Side-chain swaps in a minibinder against an Acidianus DUF309 domain-containing protein

The binder covered a largely helical surface of the target, a DUF309 domain-containing protein from Acidianus, where aromatic and aliphatic side chains lay among charged ones. The 91-residue minibinder met it mainly through its first and third helices. All structures and binding outcomes described here came from computation, not measurement.

Target sequence: MERKIYFYDKEKYFPLIKQFLRERGINVIDVRLCKYMEVDAEGNVEDILGKANFIVDTKNLEEGNFFYLFSEGRFWEAHESLEKIWRTKDGKEKDFQQSLILIATAMLKYCKGEKDIAFKLIMNAREILGKTTNNELLEFLKNIIVQK

Starting binder sequence: MKDFEDLSPEEKEEVLQKLKNIFTLLATIYIMELMGEPDLTKEEAKEKIREKAESVKKSFPFTDEMKKIIDEAYQAGIKNLDILGFNDEEQ

Predicted structure:
């Protein structure tokens, strides 16, 4: 069975849902509760929980579409979209990608109720992103928006 | 150095997407800082986010297109308050 992410309304969540699905033959990798209830699993989840709002095959993740995924509250996918890219960068670009990964991780931790960890990650990202973003914004403005 | 209006359609889109990415990150960091403040309500947080967006738009002579992108980034952040359950998930 291929690994897919089944997206349900958040309100469909209930405690012990992982155990409930596993008892019915589903190989549950994770259940994430942020904007959606995301059931990351192998098996026919829809036979048990009903029709999903939509389904994503994990072989078809949208690489390089971080900010779309992030703005949609799909923080695990946003995080995964950057892991390969981050490893191929160096210098200041790697720092920028690291700040993005930290923000996505922070949102995942916050959704799990690990708020202290989430805020620590945000503070680290703020330091990196503030310096990187200020430099990139100035370079961007010098080169593209206002020139004379 | 080129003015924004002199850019090709492809170059313009790249600039606008990068601007959106930068302000989405800045908005998200600000919002998470607000969520760490005790006694701040969701409506107070939303107002602070709107005020921040106005302050950002005034900090530099952005074009109308760029200002729209800044608004979109900060509005996405307000939407994220509902995702993260700012004070509204207490039972």
């Amino acid at each position: 069975m291929e690994r897919k992410i089944y997206f349900y309304d958040k309100e469909k969540y209930f405690p012990l849902i992982k155990q409930f699905l596993r008892e019915r033959g589903i190989n549950v990798i994770d259940v994430r509760l942020c904007k959606y209830m995301e059931v990351d699993a192998e098996g026919n989840v829809e036979d048990i929980l009903g029709k999903a709002n939509f389904i994503v095959d994990t072989k078809n993740l949208e690489e390089g579409n971080f900010f779309y995924l992030f703005s949609e509250g799909r923080f695990w996918e946003a995080h995964e979209s950057l892991e390969k890219i981050w490893r191929t960068k160096d210098g200041k670009e790697k720092d920028f990608q690291q700040s993005l990964i930290l923000i996505a991780t922070a949102m995942l931790k916050y959704c799990k109720g690990e708020k202290d960890i989430a805020f620590k990650l945000i503070m680290n990202a703020r330091e990196i992103l503030g310096k990187t973003t200020n430099n990139e914004l100035l370079e961007f403005l010098k080169n593209i928006i206002v020139q004379k | 150095m080129k003015d924004f209006e002199d850019l090709s359609p492809e170059e313009k889109e790249e600039v606008l997407q990068k601007l959106k990415n930068i302000f989405t990150l800045l908005a998200t960091i600000y919002i998470m800082e607000l969520m760490g403040e005790p006694d701040l309500t969701k409506e107070e947080a939303k107002e602070k986010i709107r005020e921040k967006a106005e302050s950002v738009k005034k900090s530099f002579p952005f074009t109308d297109e760029m200002k729209k992108i800044i608004d979109e980034a900060y509005q996405a952040g307000i939407k994220n308050l509902d995702i993260l359950g700012f004070n509204d998930e207490e039972q």

Each candidate was made from the running best, initially the starting binder, and compared with it. Every swap refers to a binder residue.

The first candidate, M32L, reduced predicted binding. Met32, on the first helix, had lain against the target's Met107, Tyr110, Phe119 and Ile122, whereas the leucine variant could not be placed reliably. Leucine is also hydrophobic, but its shorter, branched shape may have suited this site less well than flexible methionine.

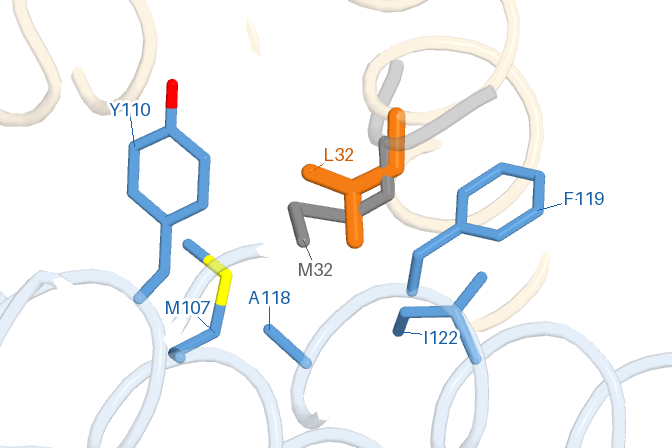
M32L is shown near target Met107, Tyr110, Phe119 and Ile122, with the old side chain gray, the new one orange and target residues blue. Here and below, any dashes link polar atoms that lie close in one sampled model; the description keeps to bonds found in a majority of the models.

With E33R and F60H together, predicted binding was essentially unchanged. The first helix's Glu33 had formed a salt bridge with target Arg126, while Arg33 only grazed target Lys148. In a binder loop, position 60 exchanged target Val146 for Phe140. The binder shifted and made new hydrophobic contacts with target Ile122, Leu141 and Ile145, which may have offset the lost bridge. Neither swap was kept.

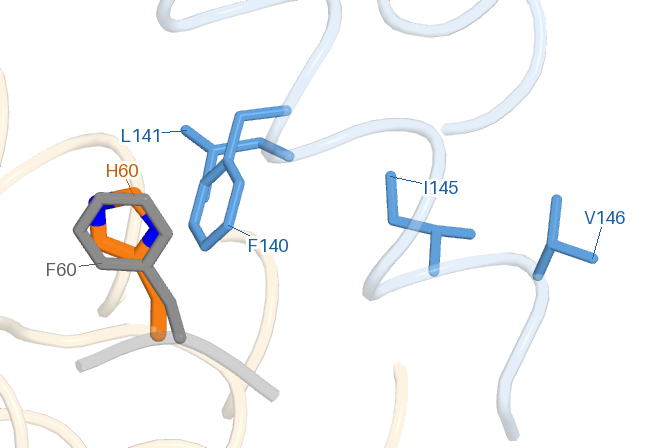
F60H is shown with target Phe140, Leu141, Ile145 and Val146.

Pairing K79E with I83V in the third helix was predicted to diminish binding. Lys79 had formed a salt bridge with target Glu72, although it also lay near Lys35, and Ile83 had rested on target Cys34 and Lys35. No dependable binding mode emerged for the variant. Repulsion between Glu79 and target Glu72 was a plausible cause, but the swaps were not separated.

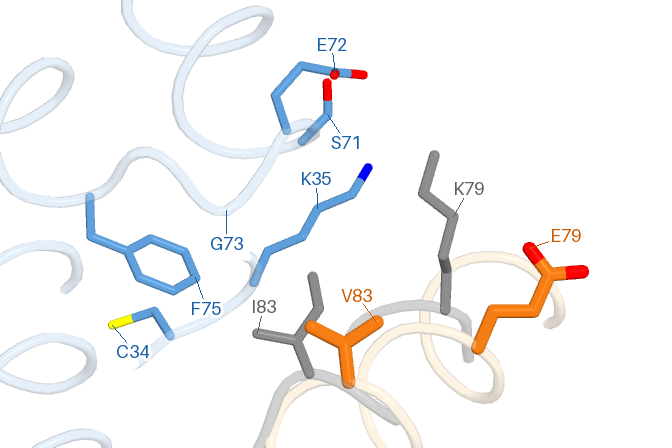
K79E and I83V are shown with target Cys34, Lys35, Ser71 and Glu72.

G36H with I83A left predicted binding about the same. On the first helix, His36 lay against target Phe119, which glycine had scarcely reached. Ala83 gave up the packing on target Cys34 and Lys35 but made a backbone hydrogen bond to Lys10, and binder Glu33 gained contact with target Met123. Gains and losses may have balanced, and the starting binder remained the running best.

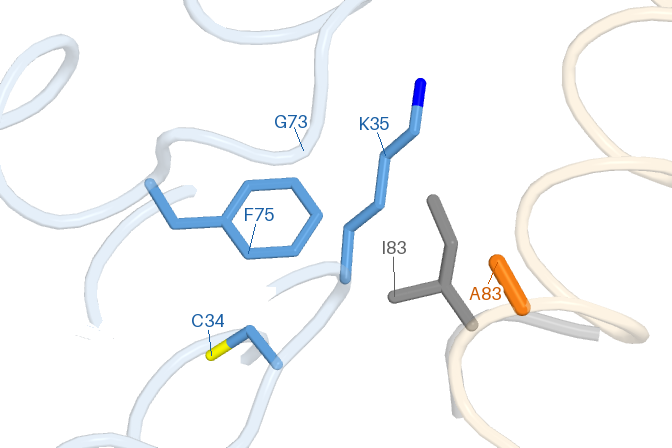
I83A is shown with target Cys34, Lys35, Gly73 and Phe75.

Predicted binding was reduced by M66D. Met66, in the third helix, had touched target Ile145, and the aspartate variant had no well-defined placement. A short, charged side chain was probably a poor partner for that nonpolar surface.

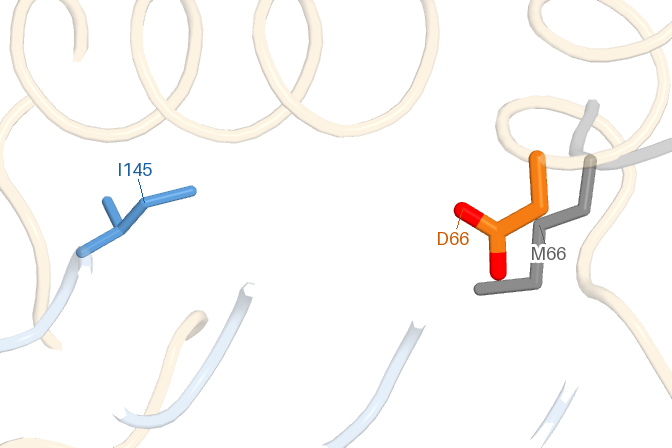
M66D is shown beside target Ile145.

The next candidate combined I83V and L84E, and predicted binding was greatly reduced. Ile83 had covered target Cys34 and Lys35, and its neighbor Leu84 had covered Met107 and Tyr110. The variant's position on the target was uncertain. Placing a carboxylate against methionine and an aromatic ring seemed the more disruptive change, though this pair alone could not establish that.

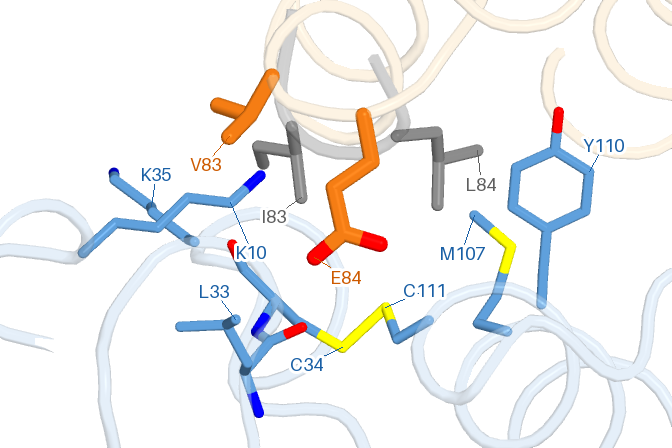
I83V and L84E are laid onto the earlier design's pose, near target Cys34, Lys35, Met107 and Tyr110.

M32L together with G36Y was predicted to diminish binding. No reliable complex was obtained, so it was unknown whether tyrosine improved on glycine's marginal contact with target Phe119. Replacing Met32 with leucine had been unfavorable on its own, and the added ring evidently did not compensate.

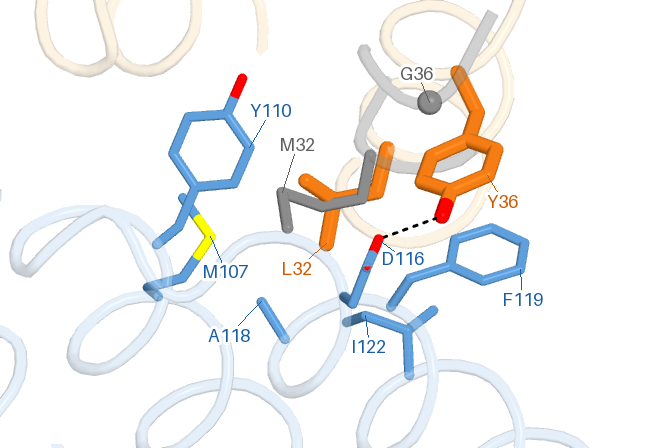
M32L and G36Y are shown with target Met107, Tyr110, Phe119 and Ile122.

When I22L and T28A were introduced in the first helix, predicted binding was improved. Ile22 had lacked a consistent partner, whereas Leu22 reached target Phe96. Ala28 kept threonine's contacts with target Phe70 and Ile103 while removing a hydroxyl from these nonpolar surroundings. Binder Ile29 also gained target Ile122, and binder Ala76 gained Phe67, suggesting a closer overall fit. Both swaps entered the running best.

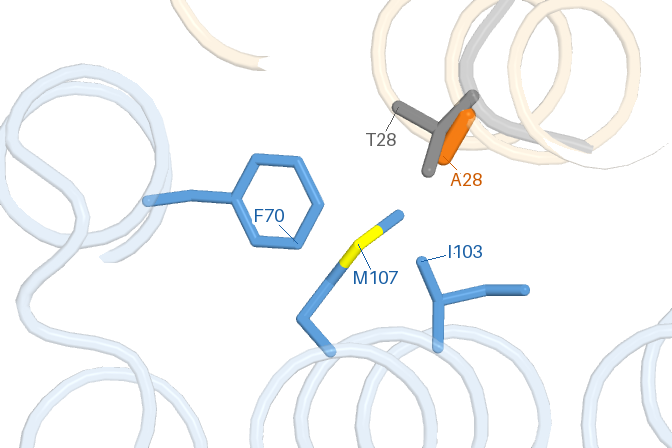
T28A is shown with target Phe70, Ile103 and Met107.

The reversion L22I sharply reduced predicted binding. Position 22 left target Phe96 for Phe140, binder Ile29 lost target Ile122, and binder Met32 lost Ala118. This single swap showed that Leu22 mattered, at least alongside Ala28. Isoleucine branches closer to the backbone, which may have altered how the helix sat. Leucine was retained.

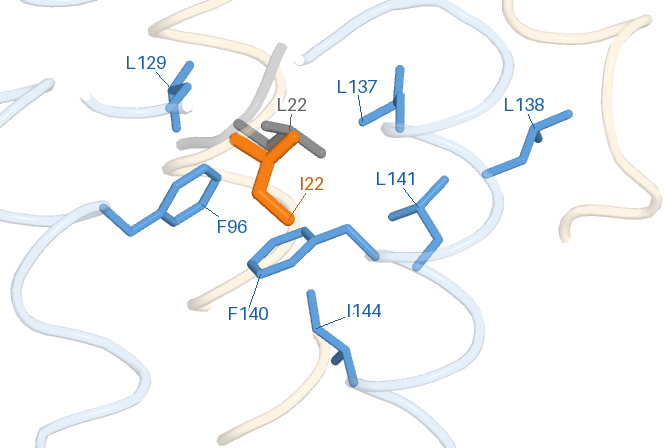
L22I is shown among target residues including Phe96, Leu137, Phe140 and Leu141.

A76G and K79R, both in the third helix, were together predicted to boost binding. Ala76 had contacted target Phe67 and Ser71, while glycine only brushed Ser71. Arg79 replaced lysine's salt bridge to target Glu72 with hydrogen bonds to Ser71, including its backbone, and binder Thr24 lost target Phe67. Arginine's hydrogen bonding may have outweighed the lost packing, although neither swap was tried alone. Both were carried forward.

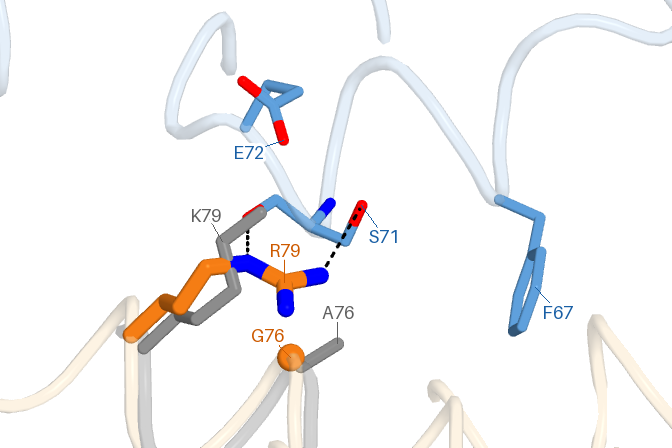
A76G and K79R are shown with target Phe67, Ser71 and Glu72.

Further along that helix, F86E improved predicted binding. Phe86 had made no lasting contact, and Glu86 only just reached target Lys10. The clearer gains came from its neighbors, as Asn87 hydrogen-bonded to Lys10 and Asp88 both packed against and hydrogen-bonded to target Tyr110. Exchanging an unengaged ring for an acid may have helped this end of the helix settle near the lysine. This candidate became the running best.

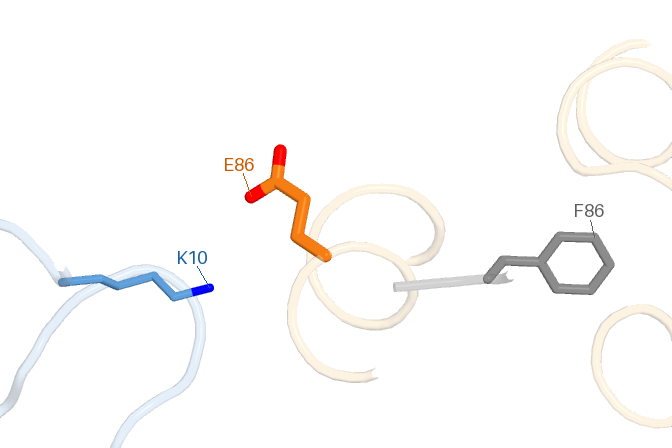
F86E is shown near target Lys10, with the old binder laid onto the new pose.

T24L with N80V made no appreciable difference to predicted binding. In the first helix, Leu24 added target Phe67 to threonine's partners, Phe66 and Phe70. In the third, Val80 packed against target Phe70 and Phe75 but could not keep asparagine's hydrogen bond to the Phe70 backbone. Contacts elsewhere with target Phe67, Phe96 and Met107 lapsed, and binder Glu90 approached the like-charged target Glu11. The added packing apparently brought no net gain, and the pair was dropped.

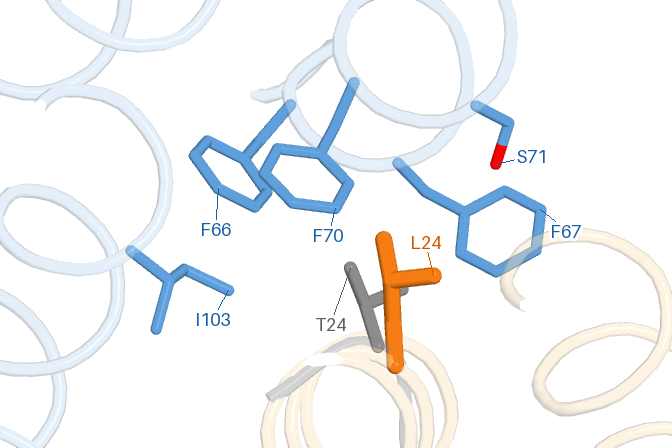
T24L is shown with target Phe66, Phe67 and Phe70.

For L25V with E72K, predicted binding was reduced. Leu25, on the first helix, had nestled among target Phe96, Ser99, Leu100, Ile103 and Leu129. Valine no longer reached Phe96 or Ser99, and binder Ala28 lost Ile103. Binder position 72 touched target Phe67 with either charge, and binder Glu86 gained a salt bridge to Lys10. An underfilled pocket was the likelier explanation, though the charge reversal could have contributed.

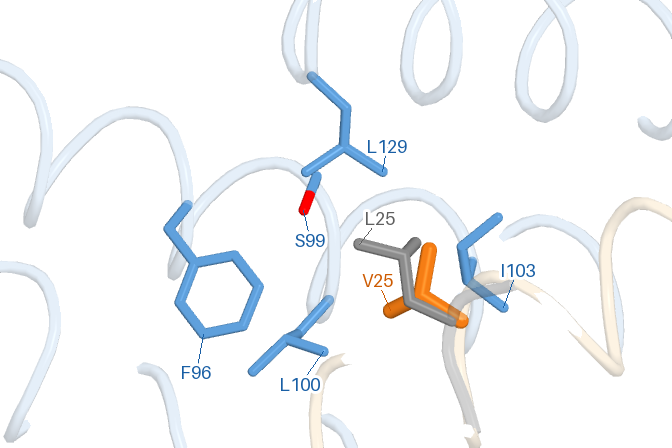
L25V is shown with target Phe96, Ser99, Leu100, Ile103 and Leu129.

F4N and M32Q were jointly predicted to diminish binding markedly. Position 4, in a loop, had no regular target contact before or after. Gln32 kept target Phe119 and Ile122 but lost Met107, Tyr110 and Ala118. The binder moved, and despite some new contacts, its Asn80 lost the hydrogen bond to target Phe70. Glutamine's polar amide probably suited this hydrophobic site poorly, although an indirect effect of F4N could not be excluded.

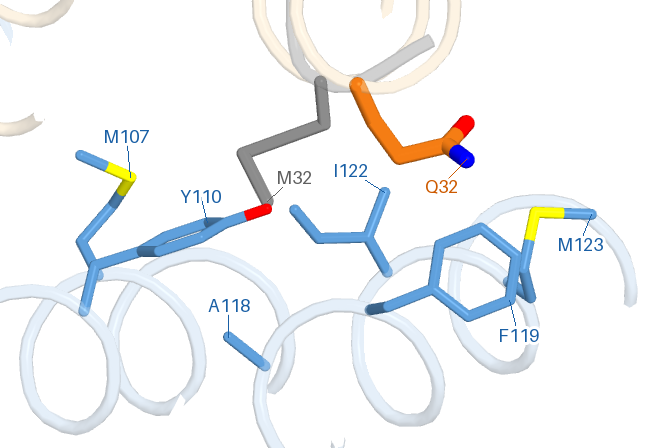
M32Q is shown with target Met107, Tyr110, Ala118, Phe119 and Ile122.

On its own, L84E greatly reduced predicted binding. Leucine's packing on target Met107 and Tyr110 gave way to a model with no trustworthy binding mode. The cost of shielding a charge from water at this patch was the probable reason, and this swap may also have accounted for the earlier result with I83V.

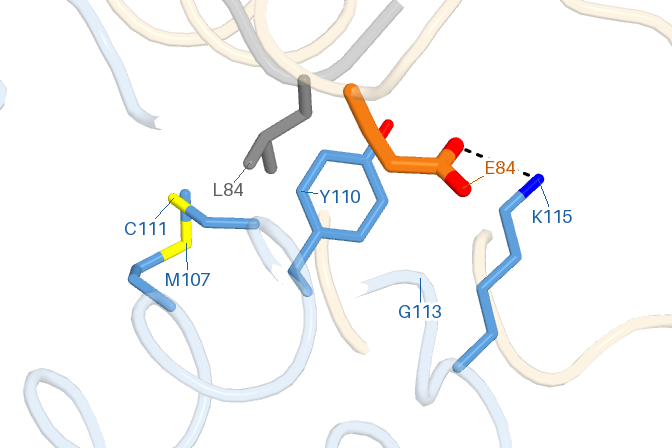
L84E is shown with target Met107, Tyr110, Cys111 and Lys115.

A large reduction in predicted binding followed L25K. Lysine kept all of leucine's partners and added a hydrogen bond to target Ser99 and a salt bridge to Glu136, while binder Ala28 lost target Ile103. The contacts alone did not explain so large a loss. Presumably the new polar bonds failed to repay the burial of a charge in a mostly nonpolar pocket.

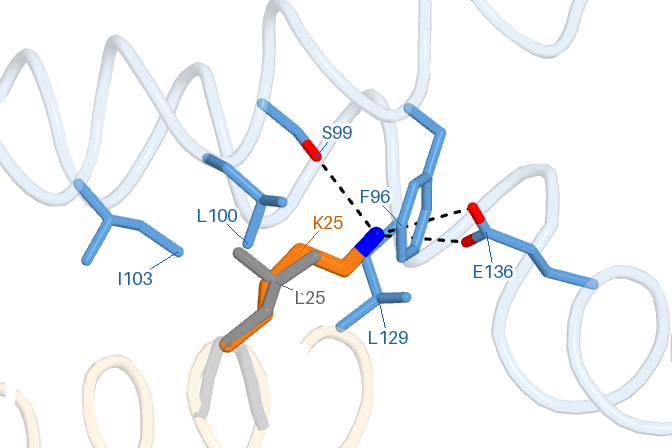
L25K is shown with target Phe96, Ser99, Leu100, Ile103, Leu129 and Glu136.

The best design overall carried I22L, T28A, A76G, K79R and F86E. Its interface was modelled with confidence, and its predicted binding was greatly improved over the start.

Final binder sequence: MKDFEDLSPEEKEEVLQKLKNLFTLLAAIYIMELMGEPDLTKEEAKEKIREKAESVKKSFPFTDEMKKIIDEAYQGGIRNLDILGENDEEQ

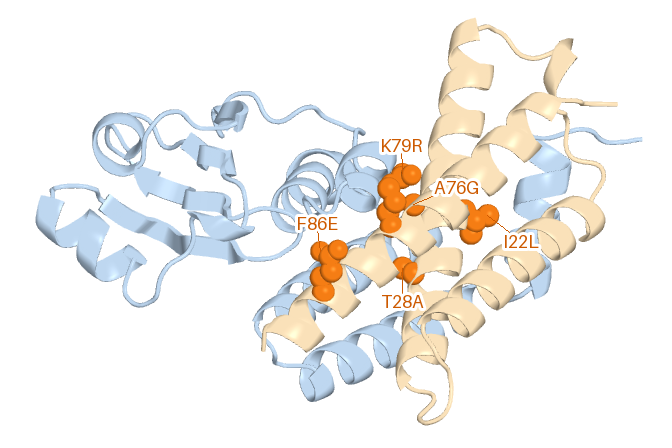
The final complex is shown with the target pale blue, the binder pale orange and side chains that differ from the start as orange spheres.

The predictions favored a hydrophobic interface with well-matched shapes. On the binder, they favored leucine at 22 against target Phe96, leucine at 25 in the pocket around Leu100 and Ile103, and methionine at 32 between Met107 and Phe119. They also favored keeping Leu84 on target Met107 and Tyr110, and a nonpolar residue at 66. Around this core they favored an acid at 86 near target Lys10, with Asn87 and Asp88 supplying hydrogen bonds. Ala28, Gly76 and Arg79 were supported only as members of paired swaps. The changes to avoid, by these predictions, were a charge at 25, 66 or 84, isoleucine at 22 and leucine at 32, and, less certainly, valine at 25, glutamine at 32 and an acid at 79.